# Redesigning a nanobody against the penicillinase repressor

The target was the penicillinase repressor from Bacillota: MPKQNNRFELTERELDILNILWSAEKPLLASDIPKIDSSISINTAQAVLRNLLKKKLIEVSDIVYSGTVLSRRYKPTISSHDFFLKQFVRQFQNLNKGISTPTIVATLLEHEKNEEAIIEELEKMLEERKKLLKEGN

The starting nanobody, numbered sequentially along its chain, was: EVQLVESGGGLVQAGGSLRLSCAASGSISGAAYVGWYRQAPGKQRVVVASIGSDGNANYSNSVKGRFTISRDNAKNTVYLQMNSLKPEDTAVYYCWLWYSSTGEYWGQGTQVTVSS

In silico complex, binder last:
């Protein structure tokens, strides 16, 4: 029986095409992809889309005419934000429990161009979280 | 129904820079992609840079690292900054807008000529 153990391991081209689909925010034909990025041939686009279907990271949205030929349109099954957050969290959870969440946040802040604005946003999020935890009691 | 007007083309020596601009007569904020194509003599028109509504940019291998696309939705303008120009960059450059439902819109093109 096939396993889905490589669902989140993407090749460079798989990520390229997923990014194209996410940026479009609408379903695309395979033939649309070379129109957006000429480094991707139609044959490559079709092969990568088939692999992304197997990984259930995309789905067929509908079938439309492209000229006289019926063709599939594809859309992501998961948002880019959710995908990258899940990848990050999974990799973090697979690491040693000695790395704390505050340490990770501090490290991320050290690399931000606009740290002060991000700190303000984090403060708002933490206040909202405190309220939810009190209500959960 | 959207009209596109390119500017900034011309003659430049190899190693030089040009900035192409494309002014749209209507809003570009609804375009899924905006981009620049080029067509060299005797060749097909191909995309060299595109940028999505979320700012994700794509570049052909021949221009990556030298060209930068940007979109200014408030000014309804698309830009292509072209640095380290080479004679093989000589082409007519076309502005392209793509509304994901149906319509592609094209400018009339601007000539870029890079001399050695």
């Amino acid at each position: 029986m096939p396993k889905q153990n490589n669902r989140f391991e993407l090749t460079e081209r798989e990520l390229d095409i997923l990014n194209i689909l996410w940026s479009a925010e609408k379903p695309l034909l395979a033939s649309d992809i070379p129109k957006i990025d000429s480094s991707i041939s139609i044959n490559t686009a079709q092969a990568v889309l088939r692999n992304l279907l197997k990984k259930k990271l995309i789905e067929v949205s509908d079938i439309v005419y492209s000229g006289t030929v019926l063709s599939r349109r594809y859309k992501p099954t998961i948002s880019s934000h959710d995908f990258f957050l899940k990848q990050f969290v999974r990799q973090f959870q697979n690491l040693n429990k000695g790395i704390s969440t505050p340490t990770i946040v501090a490290t991320l802040l050290e690399h931000e161009k606009n740290e002060e604005a991000i700190i303000e946003e984090l403060e708002k999020m933490l206040e909202e979280r405190k309220k939810l935890l009190k209500e959960g009691n | 129904e959207v009209q596109l007007v390119e500017s900034g083309g011309g003659l430049v020596q190899a190693g030089g820079s040009l900035r192409l601009s494309c002014a749209a007569s209507g809003s570009i904020s609804g375009a899924a992609y905006v981009g620049w194509y080029r067509q060299a003599p005797g060749k097909q028109r191909v995309v060299v840079a595109s940028i999505g509504s979320d700012g994700n940019a794509n570049y052909s291998n021949s221009v990556k690292g030298r060209f930068t696309i940007s979109r200014d939705n408030a000014k309804n303008t698309v830009y292509l900054q072209m640095n380290s120009l080479k004679p093989e960059d000589t082409a007519v450059y076309y502005c392209w807008l793509w509304y994901s439902s149906t319509g592609e819109y094209w400018g009339q093109g601007t000539q870029v000529t890079v001399s050695s």

All structures and binding outcomes here were computed, and none was measured.

The first design combined S53P and S100P, and was predicted to bind much more weakly than the starting nanobody. Ser53, in the binder's CDR2 loop, had only grazed target Ser23, while Ser100 in CDR3 had rested against target Lys26. With both prolines present, no reliable binding arrangement emerged. Proline restricts the backbone and removes its amide hydrogen, so either replacement could have distorted a loop. The starting nanobody remained the incumbent, the best design so far and the base for further changes.

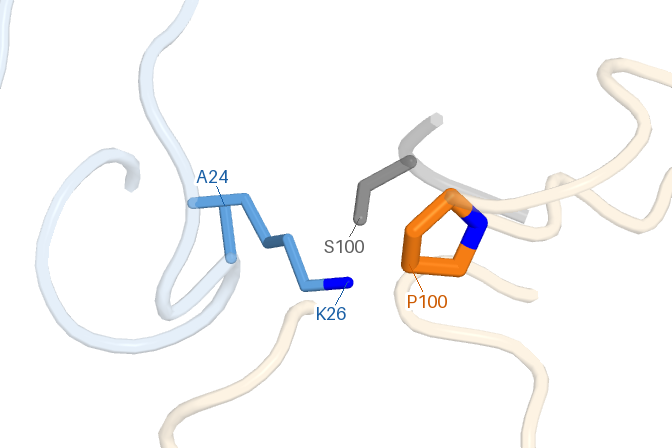
S100P is overlaid on the earlier pose, with the old side chain gray, the new one orange, and target Ala24 and Lys26 blue. Here and below, any dashes link polar atoms that lie close in one sampled model; a bond that most other predictions lack is treated as absent in the text.

Y33Q, in CDR1, made the nanobody far less likely to bind, by the model. Tyr33 had lain against target Ile20, Ser23, Ala24 and Ile36 and hydrogen-bonded to the Ile20 backbone. The variant could not be placed with confidence. Glutamine can form hydrogen bonds, but probably could not cover this largely nonpolar, helical patch as a ring did.

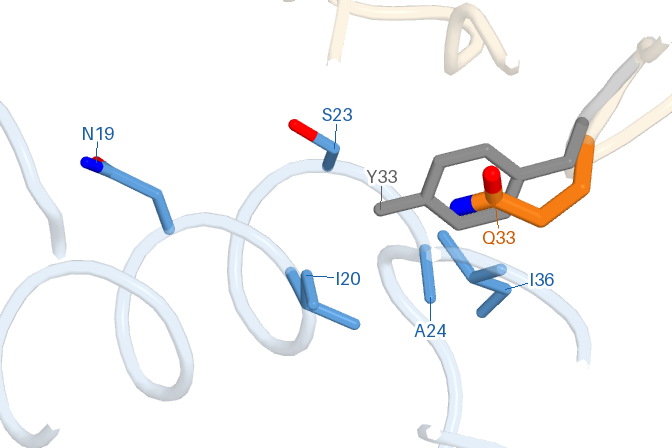
Y33Q is shown on the earlier pose among target Ile20, Ser23, Ala24 and Ile36.

With N58S, W96H and S100D together, predicted binding was much weaker. Binder Asn58 in CDR2 had leaned on target Asp37. In CDR3, Trp96 had brushed target Lys35 and Ile36, and Ser100 had met Lys26. An aspartate near that lysine might look attractive, but the design found no convincing pose, and the loss could not be assigned to any one replacement.

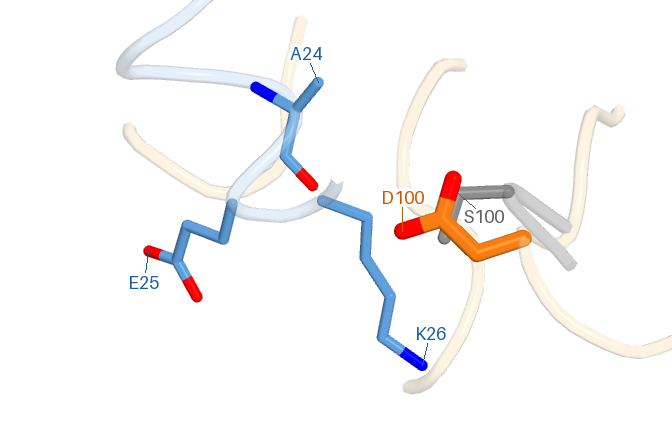
S100D is overlaid on the earlier pose beside target Ala24, Glu25 and Lys26.

S100Q alone was predicted to bind far more weakly than the incumbent. Serine had fitted against target Lys26, whereas the glutamine design had no dependable placement. Both side chains are polar and uncharged, which suggested that the extra length was hard to accommodate beside this target loop.

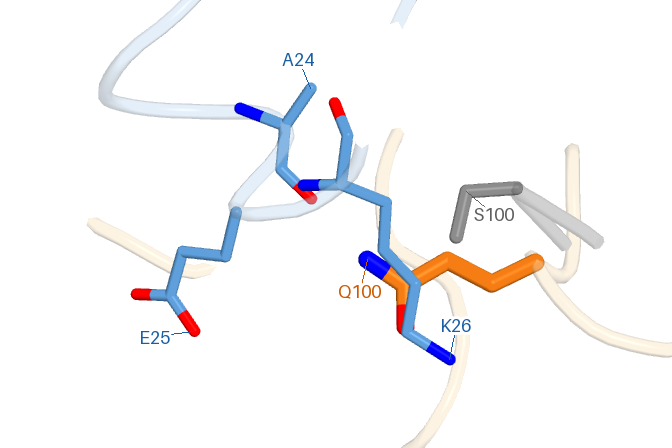
S100Q appears on the earlier pose near target Ala24, Glu25 and Lys26.

The design carrying D54Y in CDR2 was less likely to bind, by the model. Asp54 had touched target Ser23 and hydrogen-bonded to it. Tyrosine stayed against Ser23 and reached target Trp22, but gave up the hydrogen bond. The new aromatic contact apparently did not cover the cost of that loss, or of fitting a bulky ring.

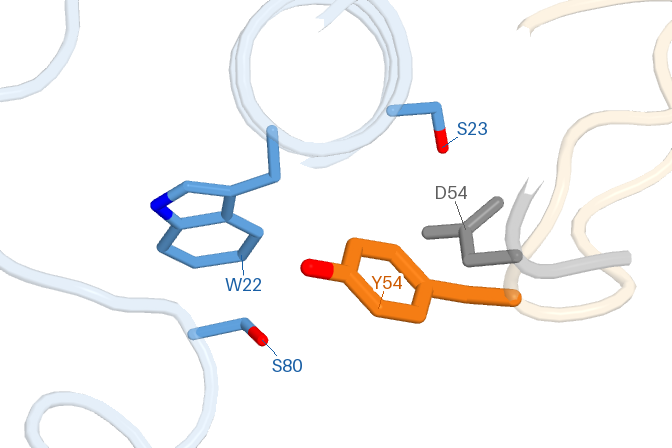
D54Y is shown with target Trp22, Ser23 and Ser80.

A32R, S53G and D54N came next, and the expected binding was much weaker. Binder Ala32 in CDR1 had skimmed target Ser23 and Ala24, while Ser53 and Asp54 had both sat by Ser23, the latter hydrogen-bonding to it. No trustworthy complex was obtained. Arginine may have crowded the target helix, or glycine may have loosened CDR2.

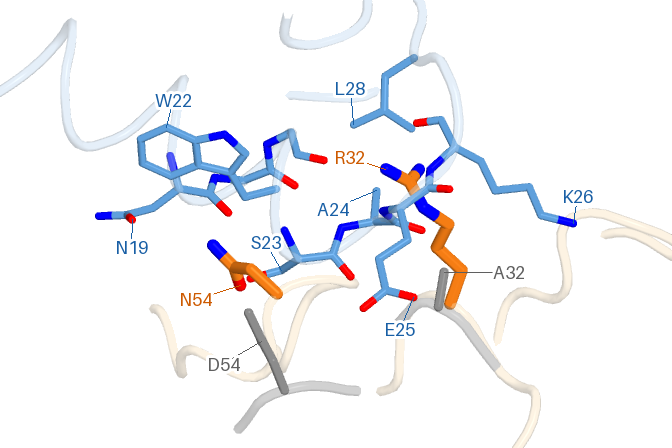
A32R and D54N are overlaid on the earlier pose along the target stretch from Asn19 to Lys26.

By the model, a design with S53L, N58L and E104D was far less likely to bind. Glu104 in CDR3 had formed a salt bridge with target Lys35, while Ser53 had grazed target Ser23 and Asn58 had met Asp37. The new contacts were too uncertain to read. Aspartate keeps the charge with less reach, which may have strained the salt bridge, though either leucine could also have contributed.

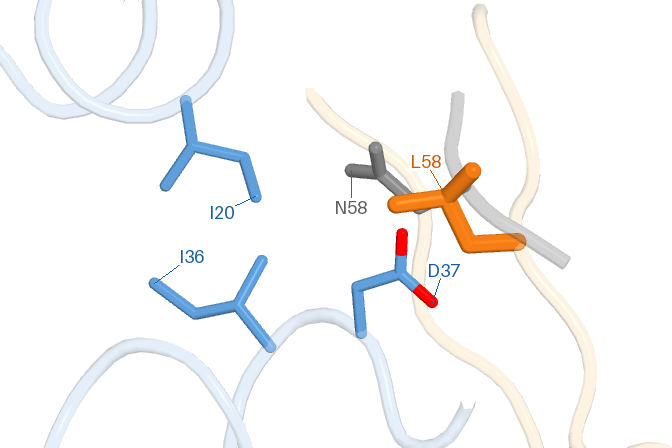
N58L is shown beside target Ile20, Ile36 and Asp37.

D54L was predicted to bind more tightly, and became the incumbent. Leucine gave up the aspartate's contacts with target Ser23 and settled against Trp22. Elsewhere, binder Ala32 gained contact with target Ala24, and binder Trp98 lost contact with target Asp32. Tyrosine had also reached Trp22 and lost the hydrogen bond, so that exchange alone did not explain the gain. The smaller, more flexible leucine perhaps let the surrounding loops sit more comfortably.

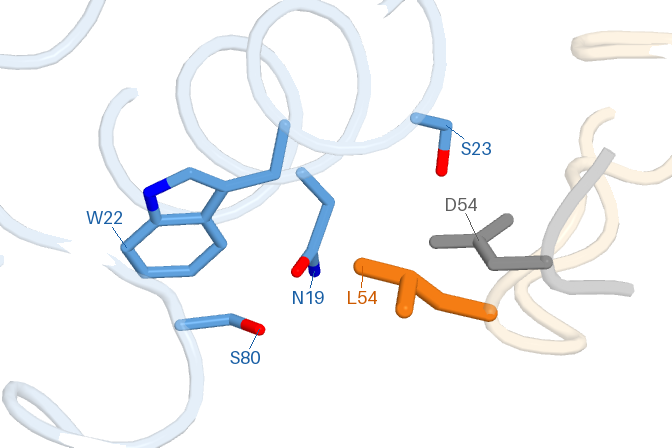
D54L is shown near target Asn19, Trp22 and Ser23.

Adding Y33E and N58R to the Leu54 design made it much less likely to bind, by the model. In that incumbent, Tyr33 had rested on target Ser23 and Ile36, and Asn58 on Asp37. The variant had no well-defined pose. Arginine could in principle pair with Asp37, but glutamate replaced a ring with a charge beside nonpolar Ile36, a plausible liability given the Y33Q result.

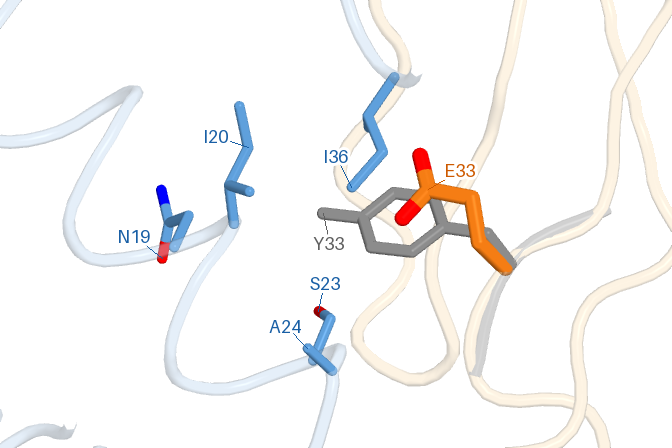
Y33E is laid onto the earlier pose among target Ile20, Ser23, Ala24 and Ile36.

Two CDR3 replacements, W98F and S101R, gave tighter predicted binding, and both were carried forward. Trp98 had spanned target Ala24, Lys26, Leu28 and Ile36, while the smaller phenylalanine lay against Leu28 and Asp32. Ser101 had lacked a steady partner, and arginine only just reached target Arg73.

The contacts also shifted in CDR2. Binder Ser50 closed against target Ile36, and Ser53 gained contact with Glu25 and a main-chain hydrogen bond to the Ser23 backbone, while Leu54 left Trp22. The smaller ring may have allowed the nanobody to reseat, although neither replacement was tested alone.

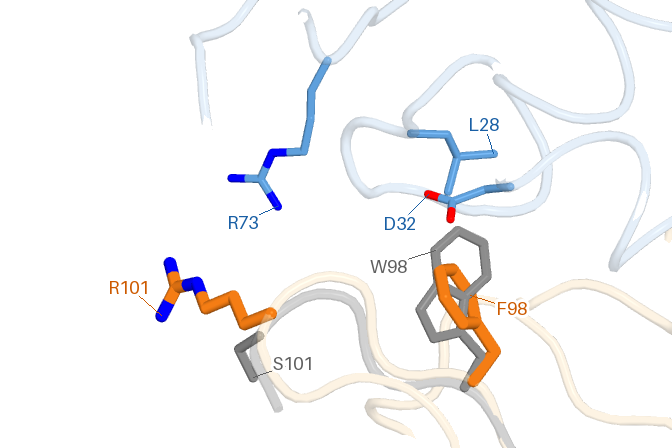
W98F and S101R are shown with target Leu28, Asp32 and Arg73, with the old binder laid onto the new pose.

The pairing of Y33F and N56R was predicted to bind far more weakly than this incumbent. There, Tyr33 had hydrogen-bonded to the target Ile20 backbone, and Asn56 in CDR2 had touched target Asn19 and Ser23, bonding to the latter through its own backbone. The variant's position on the target was unresolved. Phenylalanine lacks the hydroxyl needed for the Ile20 bond, and arginine may have been too large beside the helix.

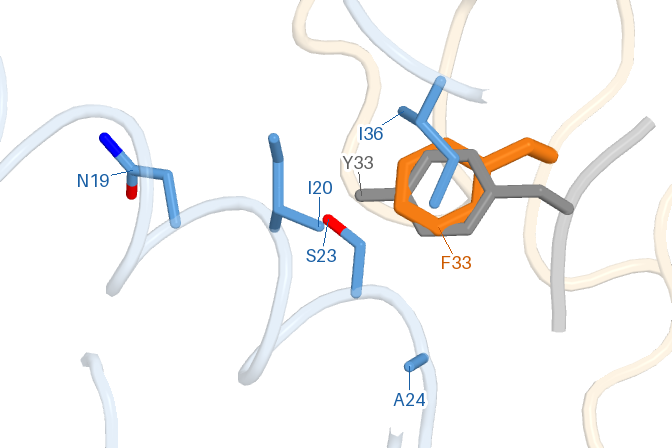
Y33F is shown with target Asn19, Ile20, Ser23, Ala24 and Ile36.

S50Q, L54V and N58L, all in CDR2, left the nanobody much less likely to bind, by the model. Ser50 had hydrogen-bonded to the target Ile36 backbone, Leu54 had lain against Ser23 and Glu25 with its backbone bonded to Ser23, and Asn58 had touched Asp37. No credible pose remained. Glutamine may have overshot a gap suited to serine, or valine's branching near the backbone may have disturbed the loop.

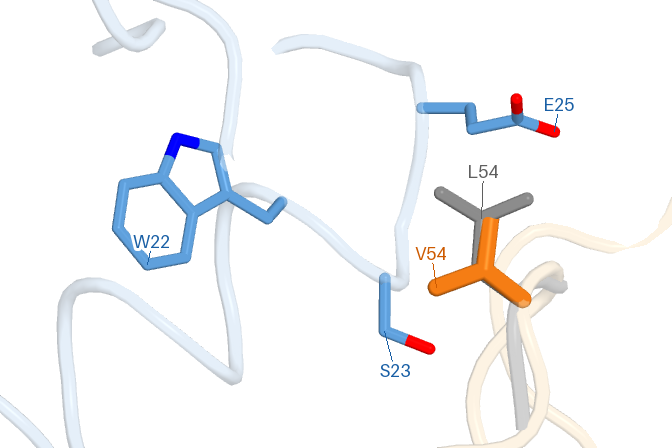
L54V is overlaid on the earlier pose near target Trp22, Ser23 and Glu25.

For N56R, S100N and E104D, the prediction was much weaker binding. By now binder Ser100 touched target Lys26 and hydrogen-bonded to Arg73 and the Pro27 backbone, while Asn56 sat by target Asn19 and Ser23, and Glu104 paired with Lys35. The design altered all these polar sites at once and could not be reliably positioned, leaving their separate effects unknown.

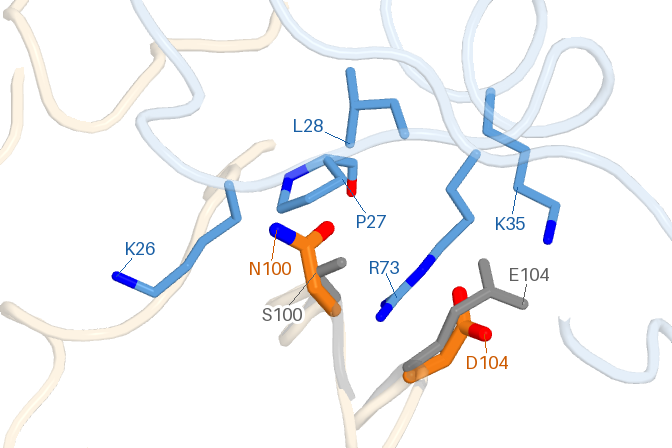
S100N and E104D appear on the earlier pose with target Lys26, Pro27, Lys35 and Arg73.

The design with N58I, R101S and G103L was more likely to bind, by the model, and took over as incumbent. Ile58 kept the asparagine's contact with target Asp37 and added Ile20, plausibly extending the nonpolar patch around binder Tyr33. Position 101 returned to serine, trading a marginal approach to target Arg73 for contact with Leu29 and a hydrogen bond to Asp32. Neither glycine nor leucine at CDR3 position 103 had a steady target partner.

Elsewhere, the backbone of binder Gly30 gained a hydrogen bond to target Lys26, and that of Gly55 lost one to Ser23. Binder Asn56 and Ser100 no longer pressed against target Asn19 and Lys26, respectively. The new contacts at 58 and 101 offered a reasonable explanation, but the gain belonged to the whole set.

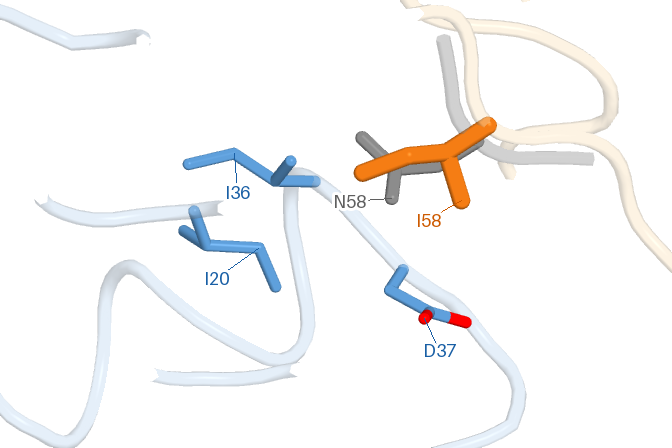
N58I is shown beside target Ile20, Ile36 and Asp37.

G52N, I58V and S101K together were predicted to bind far more weakly. Gly52 in CDR2 had just skimmed target Ser23, Ile58 had bridged Ile20 and Asp37, and Ser101 had engaged Leu29 and Asp32. With no secure pose, the cause stayed open: asparagine may have lacked room, valine may have fallen short, or lysine may have been too long to replace serine near Asp32.

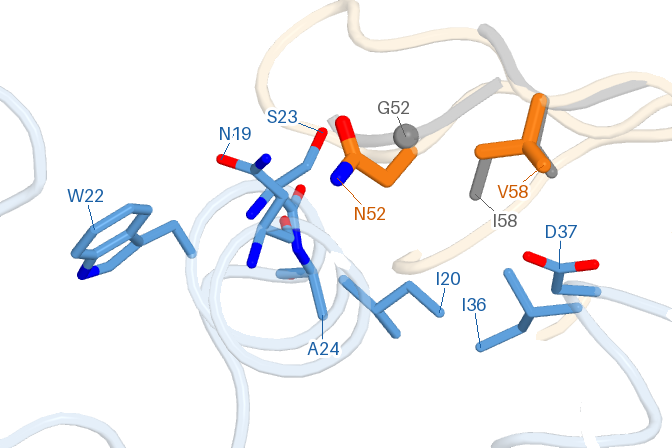
I58V and G52N are overlaid on the earlier pose near target Ile20, Ser23 and Asp37.

With Y33W and I58F, the nanobody was far less likely to bind, by the model. Trp33 still touched target Ile20, Ser23 and Ile36, but lost Ala24 and the hydrogen bond to the Ile20 backbone. Phe58 retained target Ile20 and Asp37 and added Asp16. Although binder Asn56 gained a hydrogen bond to target Ser23, Gly30 lost its bond to Lys26, and Ser53 lost those to Ser23 and Glu25. The larger rings seemed to preserve surface contact while displacing the polar contacts around them.

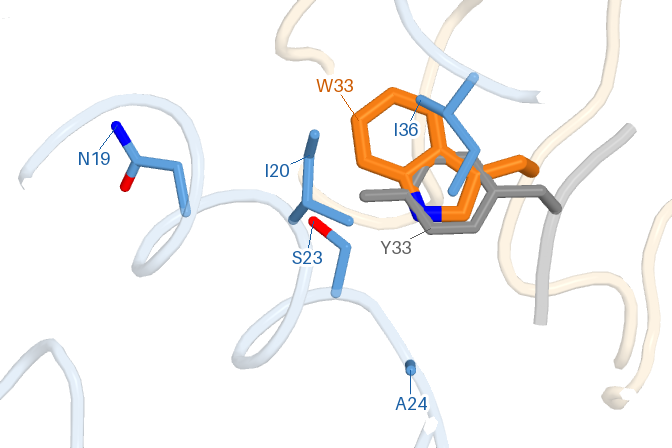
Y33W is shown among target Ile20, Ser23, Ala24 and Ile36.

Predicted binding was much weaker after S50D and G52N. Ser50 had nestled against target Ile36 and bonded to its backbone, with Gly52 lying close to Ser23. No clear binding arrangement was found. Charged aspartate cannot donate a hydrogen bond as serine does, and asparagine may have crowded the space glycine left open.

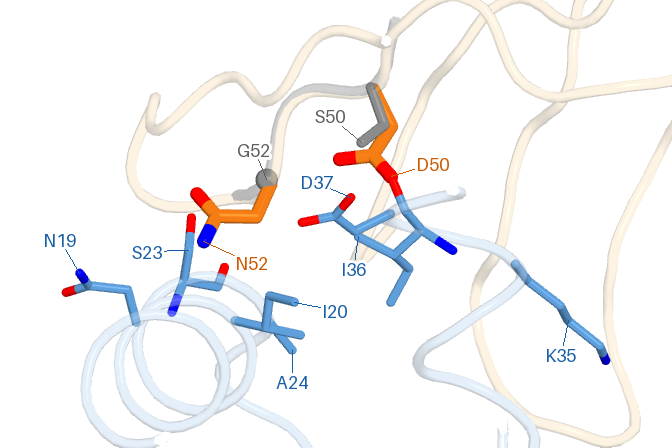
S50D and G52N appear on the earlier pose with target Ser23, Lys35, Ile36 and Asp37.

The CDR1 replacements A32Y and Y33D made binding far less likely, by the model. Ala32 had fitted against target Ala24, and Tyr33 had covered Ile20, Ser23, Ala24 and Ile36. This design had no dependable pose, possibly because it put a large ring in a small space and a charge on a mostly nonpolar surface.

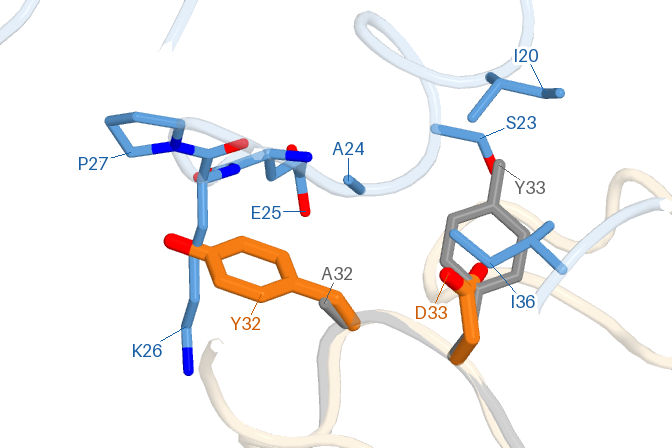
Y33D and A32Y are laid onto the earlier pose near target Ile20, Ala24, Lys26 and Ile36.

The best design overall carried D54L, N58I, W98F and G103L, with position 101 back at its original serine. It had a confidently modelled interface and was predicted to bind far more tightly than the starting nanobody.

Its sequence was: EVQLVESGGGLVQAGGSLRLSCAASGSISGAAYVGWYRQAPGKQRVVVASIGSLGNAIYSNSVKGRFTISRDNAKNTVYLQMNSLKPEDTAVYYCWLFYSSTLEYWGQGTQVTVSS

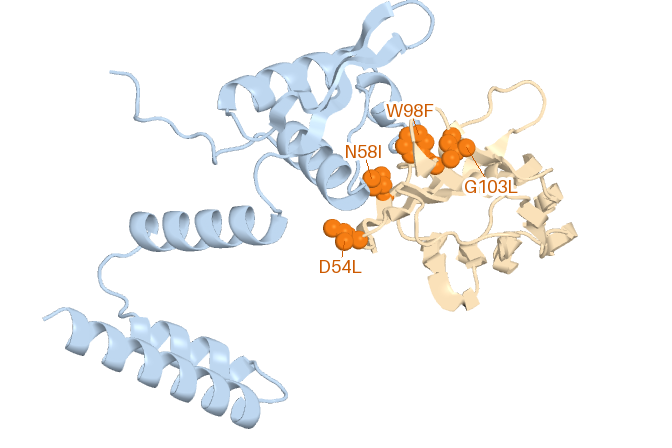
The final complex shows the target in pale blue and the binder in pale orange, with side chains that differ from the start as orange spheres.

Against this target, the predictions favored tyrosine at binder position 33, covering target Ile20, Ser23, Ala24 and Ile36 while hydrogen-bonding to the Ile20 backbone. Every design that replaced it fared far worse, although only glutamine was tested alone. Around it they favored moderately sized nonpolar side chains: Leu54 by target Ser23 and Glu25, Ile58 by Ile20 and Asp37, and Phe98 by Leu28 and Asp32. Only the benefit of Leu54 was isolated, and contacts did not explain any role for Leu103.

The favored interface also kept small polar residues, with binder Ser50 bonding to the target Ile36 backbone, Ser53 to Ser23 and Glu25, and Ser101 to Asp32. Target Lys35 was held by a salt bridge from Glu104, contact with Trp96, and a hydrogen bond to its backbone from framework Tyr37. Framework Val47 bonded through its own backbone to target Ser38.

The predictions argued against glutamine at binder position 100 and tyrosine at 54. Less directly, since these came in combinations, they argued against prolines at 53 and 100, larger residues at 32, 50, 52 and 56, and a shorter acid at 104. Overall, they favored modest nonpolar additions that left Tyr33 and the surrounding backbone hydrogen bonds in place.